Reviewing a nanobody interface with a RelE/ParE family toxin

This site on a type II toxin-antitoxin system RelE/ParE family toxin posed a mixed chemical problem. Leucine, isoleucine and aromatic side chains lay among lysines and glutamates, so a binder had to cover nonpolar surface while accommodating charges of both signs. All structures and outcomes here were computed, and no affinity measurement backs them.

Target: MTWKVEYFKEAQDDLKKMDKSVKIRALKVIEKVSENPLPRVEGGYGKPLENYQYTKLSGYFKIRSGKFRIVYGLVRKEETMKIVVVAVRDDGTVYDIANKRINRE

Starting nanobody: QVQLQESGGGLVQAGGSLRLSCAASRSLDDIFSMNWYRQPPGMQRELVATIILDDFIKYADSVKGRFTISRDRARNTVYLQMNSLKPEDTGVYYCNARRASSGFRGSDEYWGQGTQVTVSS

Residues are numbered sequentially along each chain, not by an antibody scheme. The nanobody's CDR1 and CDR2 mainly faced the target's helical surface from Q12 to E31, while CDR3 ran alongside target residues E6 to E10 and reached Y60 and K82. Each variant carried nanobody mutations made on the best design so far and was compared with it.

The first variant changed S to Q at position 107 in CDR3, where serine had rested against target E6 and hydrogen-bonded to it. It ranked about the same and was set aside. Glutamine kept the packing without the bond, a loss perhaps offset by a new backbone bond from nanobody R105 to target K82.

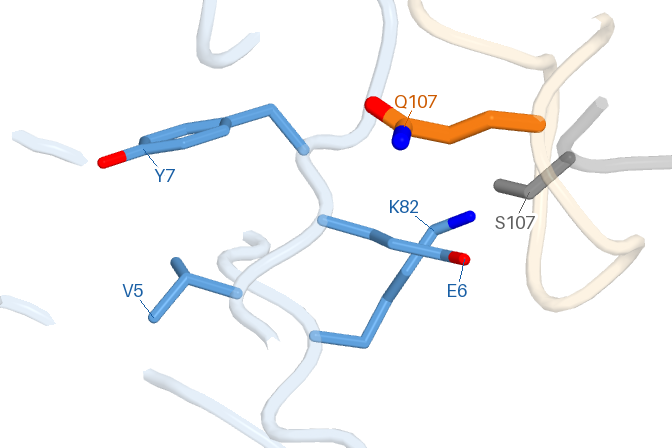
S to Q at position 107 near target E6 and K82, with the old side chain gray, the new one orange and target residues blue. Only one of the repeated predictions is pictured each time, with dashes for its possible hydrogen bonds; a bond that most other predictions lack is treated as absent in the text.

In CDR1, D to E at position 30 lengthened a side chain that only grazed target K9 and Q12. The ranking hardly moved, so aspartate stayed. Glutamate found no lasting partner, suggesting that extra reach offered little here.

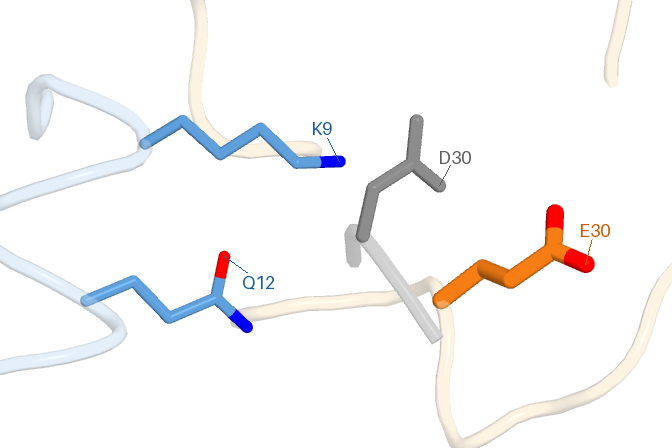
D to E at position 30, with target K9 and Q12.

Next came I to R at position 52 in CDR2 with F to V at position 104 in CDR3. Isoleucine had covered target L27, and phenylalanine had lain against target F8, Y60, G73, V75, K82 and V84. This variant ranked far worse, and no reliable binding arrangement was predicted. Placing a charge against leucine or shrinking the aromatic side chain could each have been responsible.

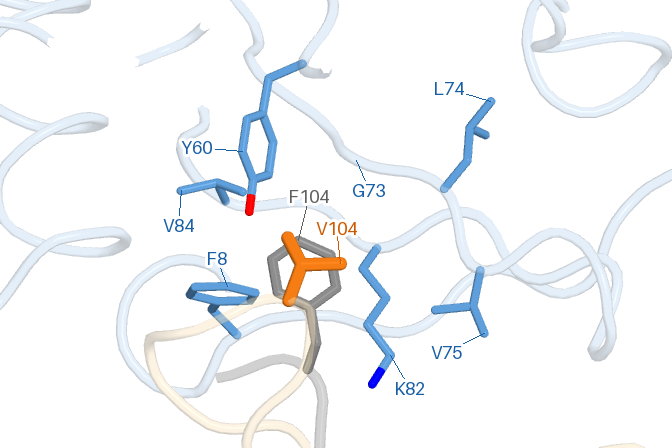
F to V at position 104, with target F8, Y60, V75, K82 and V84.

F to W at position 104, at that same patch, was paired with S to N at position 107, the partner of target E6. The pair ranked better and became the best design so far. Tryptophan covered the same residues except V84, while asparagine hydrogen-bonded through its backbone to target E6 and also bonded to the backbone of target Y7. The backbones of nanobody D30 and A100 gained bonds to target Q12, although nanobody S101 lost its bonds to target Y7 and K82. CDR3 may have settled more favorably, but neither mutation could be credited alone.

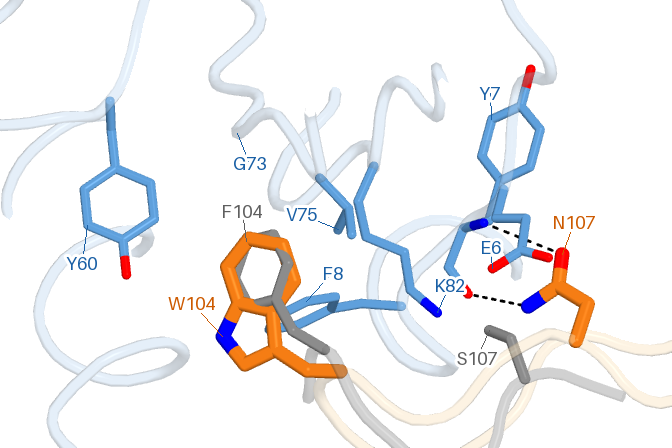
F to W at position 104 and S to N at position 107, with target E6, Y7, F8, Y60 and K82.

Another variant combined D to W at position 55 in CDR2 with S to T at position 101 in CDR3. Aspartate had touched target K20 and I24 and formed a salt bridge with K23; serine had bonded backbone to backbone with target K9. The result ranked far worse. Both the packing and the K9 bond survived, but the salt bridge and the Q12 bonds disappeared, and nanobody R98 approached the like-charged target K4. Poorer charge pairing was a plausible contributor.

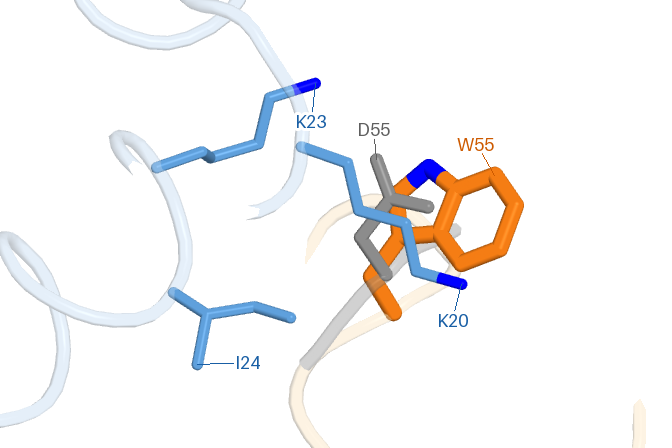
D to W at position 55, with target K20, K23 and I24.

G to L at position 106 added a side chain where CDR3 had only brushed target E6 and K82. The ranking was essentially unchanged, and glycine was retained. Leucine leaned on E6, but nanobody N107 lost its bond to target Y7, so the effects may have cancelled.

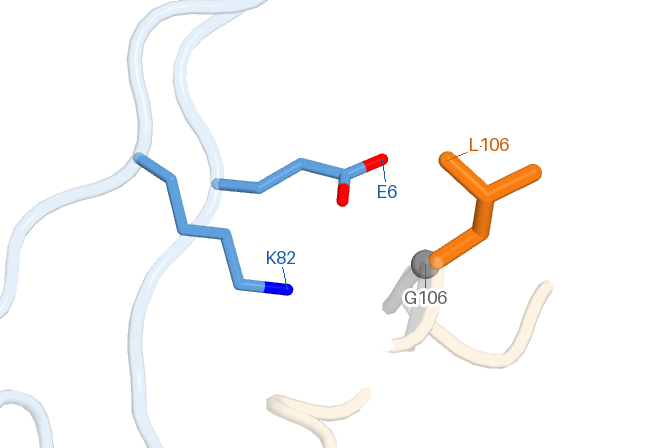
G to L at position 106, with target E6 and K82.

In CDR2, K to R at position 58 replaced a lysine that lay against target E31 and formed a salt bridge with it. Arginine ranked better and was carried forward. The bridge persisted, and nanobody F56 now packed against E31. Arginine's broad, flat guanidinium group probably suited the carboxylate better.

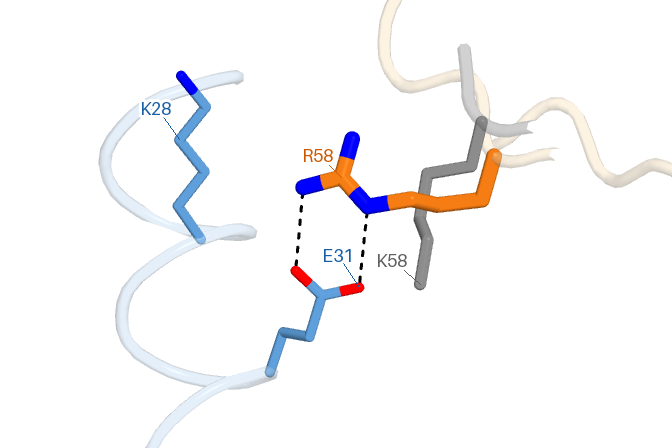
K to R at position 58, with target K28 and E31.

I to T at position 52, opposite target L27, came with G to D at position 106, on the fringe of target E6 and K82. The variant ranked far worse and yielded no dependable model of the complex. Both replacements of I52 had now ended this way, suggesting that L27 needed a nonpolar partner, though each had a companion mutation and aspartate might also have repelled E6.

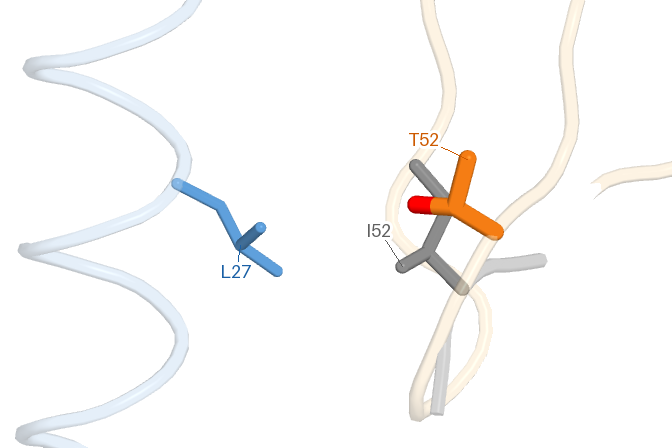
I to T at position 52, with target L27.

L to D at position 53 in CDR2 was joined by G to K at position 103 in CDR3. Leucine had nestled among target L15, K16 and K23, and glycine's backbone had bonded to target K82. Together they ranked worse. Lysine kept that bond and aspartate gained a salt bridge with K23, but the leucine's packing vanished, as did nanobody backbone bonds to target K16 and Q12. The new charge pair apparently could not compensate.

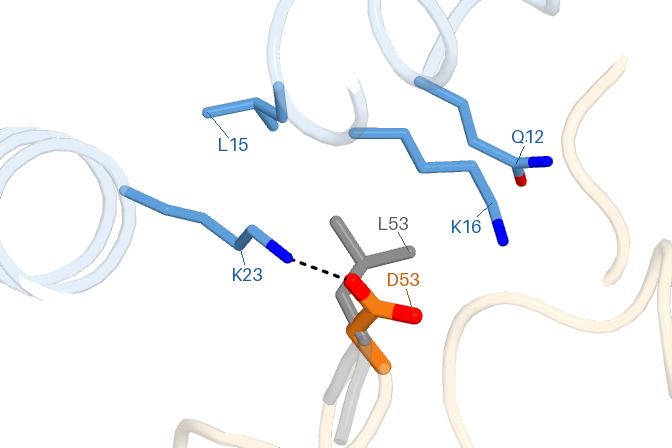
L to D at position 53, with target Q12, L15, K16 and K23.

S to L at position 101 altered the residue whose backbone paired with target K9. It ranked worse. That pairing held and nanobody W104 gained a hydrogen bond to target Y60, but backbone bonds to target Q12 and E6 were lost. With these neighbors, leucine seemed to shift the loop unfavorably.

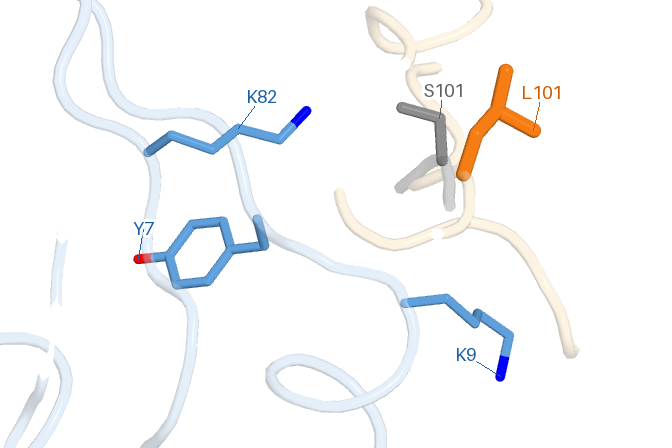
S to L at position 101, with target Y7, K9 and K82.

L to V at position 53 and S to G at position 101 shortened the residues facing target L15, K16 and K23 and target K9, respectively. This pair also ranked worse. Valine reached only K23, adding a backbone bond there. Glycine held the K9 bond, but CDR3 lost contacts with target E6 and Y7. Reduced helix coverage or a looser loop could explain the decline.

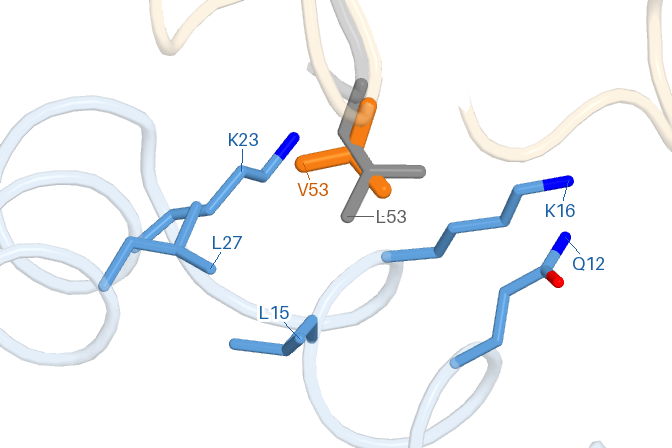
L to V at position 53, with target L15, K16 and K23.

A to Y at position 100 enlarged a CDR3 residue that sat against target Y7 and Q12, with a backbone bond to Q12. The variant ranked far worse. Tyrosine lay against target K9 instead, and nanobody backbone bonds to target E6, Q12 and K16 disappeared. The loop as it stood apparently could not seat the ring without disturbing its surroundings.

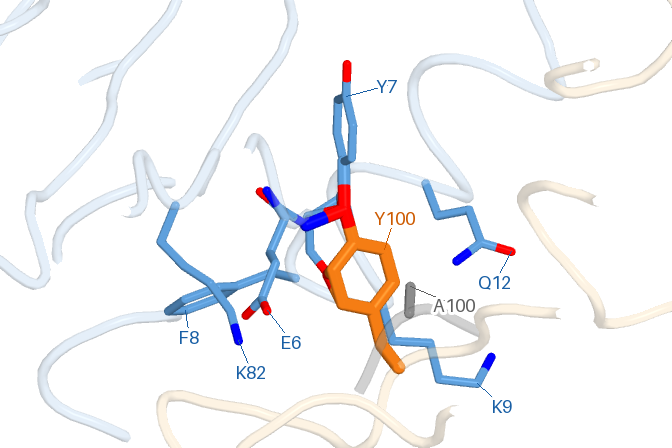
A to Y at position 100, with target Y7, K9 and Q12.

S to Q at position 101, opposite target K9, accompanied W to E at position 104, which had covered target F8, Y60, G73, V75 and K82. The variant ranked about level and was not adopted. Glutamate scarcely reached K82, but glutamine's backbone bonded to target Y7 and K82, and nanobody S102 engaged target F8, K9 and E10. These contacts may have compensated for the missing ring.

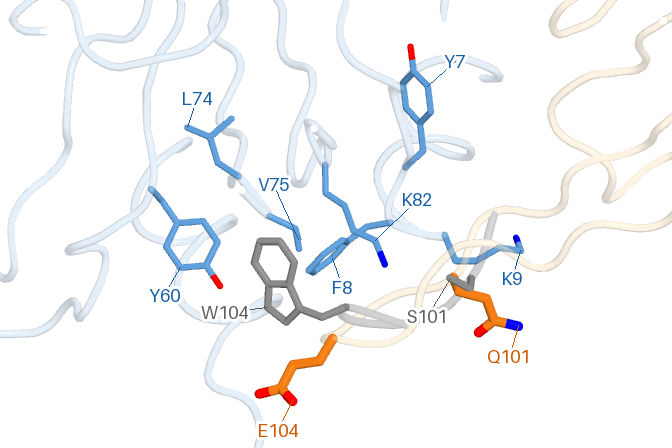
S to Q at position 101 and W to E at position 104, with target Y7, F8, Y60 and K82.

R to M at position 58, the charged partner of target E31, was tested with S to G at position 101, the backbone partner of target K9. The combination ranked far worse. Methionine touched E31 but could form no salt bridge, glycine lost the K9 bond, and the nanobody's bonds to target Q12 went too. Weakening two separate regions probably added up.

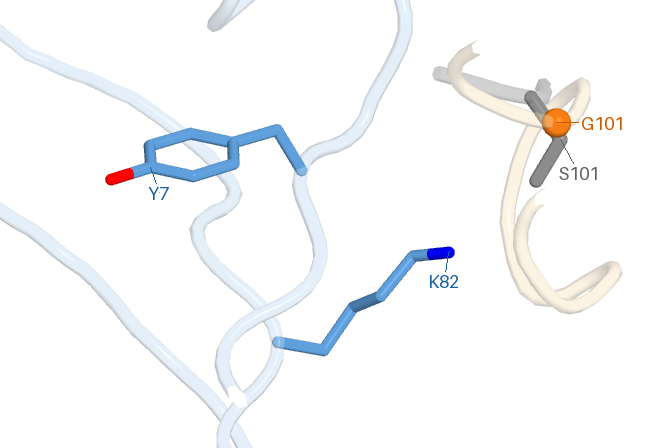
S to G at position 101, with target Y7 and K82.

F to W at position 32 in CDR1, against target Y7, Q12 and L15, came with G to E at position 106, loosely beside target E6 and K82. This ranked worse. Tryptophan extended its coverage to target L27 and glutamate remained peripheral, while nanobody D30 and A100 lost their bonds to Q12. The larger ring may have displaced them, or the added acid may have been unwelcome near E6.

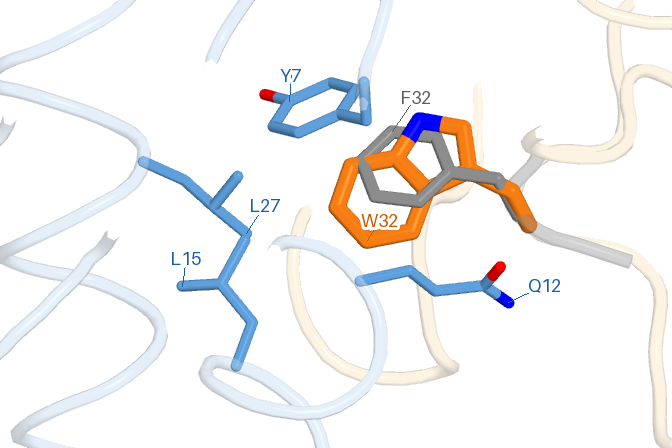
F to W at position 32, with target Y7, Q12, L15 and L27.

L to Y at position 53 put a ring where leucine had met target L15, K16 and K23. It ranked far worse. Tyrosine kept the lysine contacts and bonded to the backbone of target Q12, but left L15. Nanobody F32 also lost target L15, and nanobody F56 lost target I24, suggesting that the ring pried apart nearby nonpolar contacts.

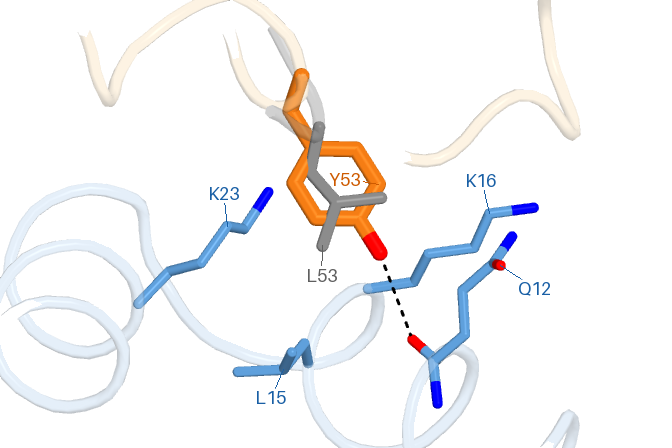
L to Y at position 53, with target Q12, L15, K16 and K23.

A to Y at position 100 and S to L at position 101 were then combined, replacing the alanine against target Y7 and Q12 and the serine paired with target K9. The pair ranked better and was kept, although each mutation alone had done harm. Tyrosine now lay against target E6 and Y7 and retained the Q12 backbone bond, while leucine held the K9 bond. Nanobody S102 and G103 gained bonds to target E10, and nanobody W104 to target Y60, though some helix packing was lost. The two neighbors probably allowed a loop arrangement that neither supported separately.

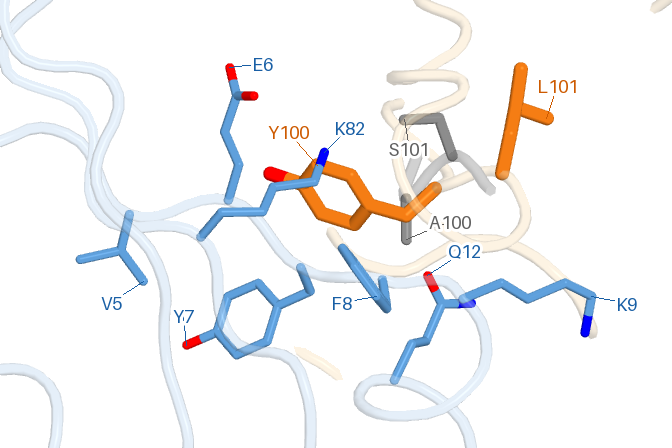
A to Y at position 100 and S to L at position 101, with target E6, Y7, K9 and Q12.

That variant was the best overall and ranked far better than the start, with a confidently predicted interface. It carried R58, Y100, L101, W104 and N107.

Final nanobody: QVQLQESGGGLVQAGGSLRLSCAASRSLDDIFSMNWYRQPPGMQRELVATIILDDFIRYADSVKGRFTISRDRARNTVYLQMNSLKPEDTGVYYCNARRYLSGWRGNDEYWGQGTQVTVSS

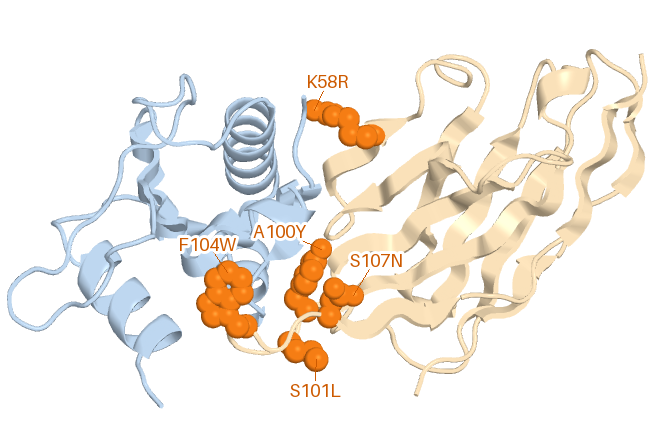
The final complex, with the target pale blue, the nanobody pale orange and side chains that differ from the start as orange spheres.

On the target's helical face, the predictions favored nonpolar nanobody side chains of the right size: leucine at 53 against L15 and K23, probably isoleucine at 52 against L27, and the retained phenylalanines at 32 and 56. Beside them, they favored arginine at 58 for target E31 and, less certainly, aspartate at 55 for target K23. In CDR3, they favored tyrosine at 100 together with leucine at 101, preserving backbone bonds to target Q12 and K9. Tryptophan at 104, facing target F8, Y60 and V75, was favored alongside asparagine at 107, although a ring was not indispensable in every context. The predictions argued against shrinking, enlarging or charging position 53, polar residues at 52, giving up the salt bridges, and introducing Y100 or L101 alone. Added contacts rarely helped when the bonds to target Q12 were lost.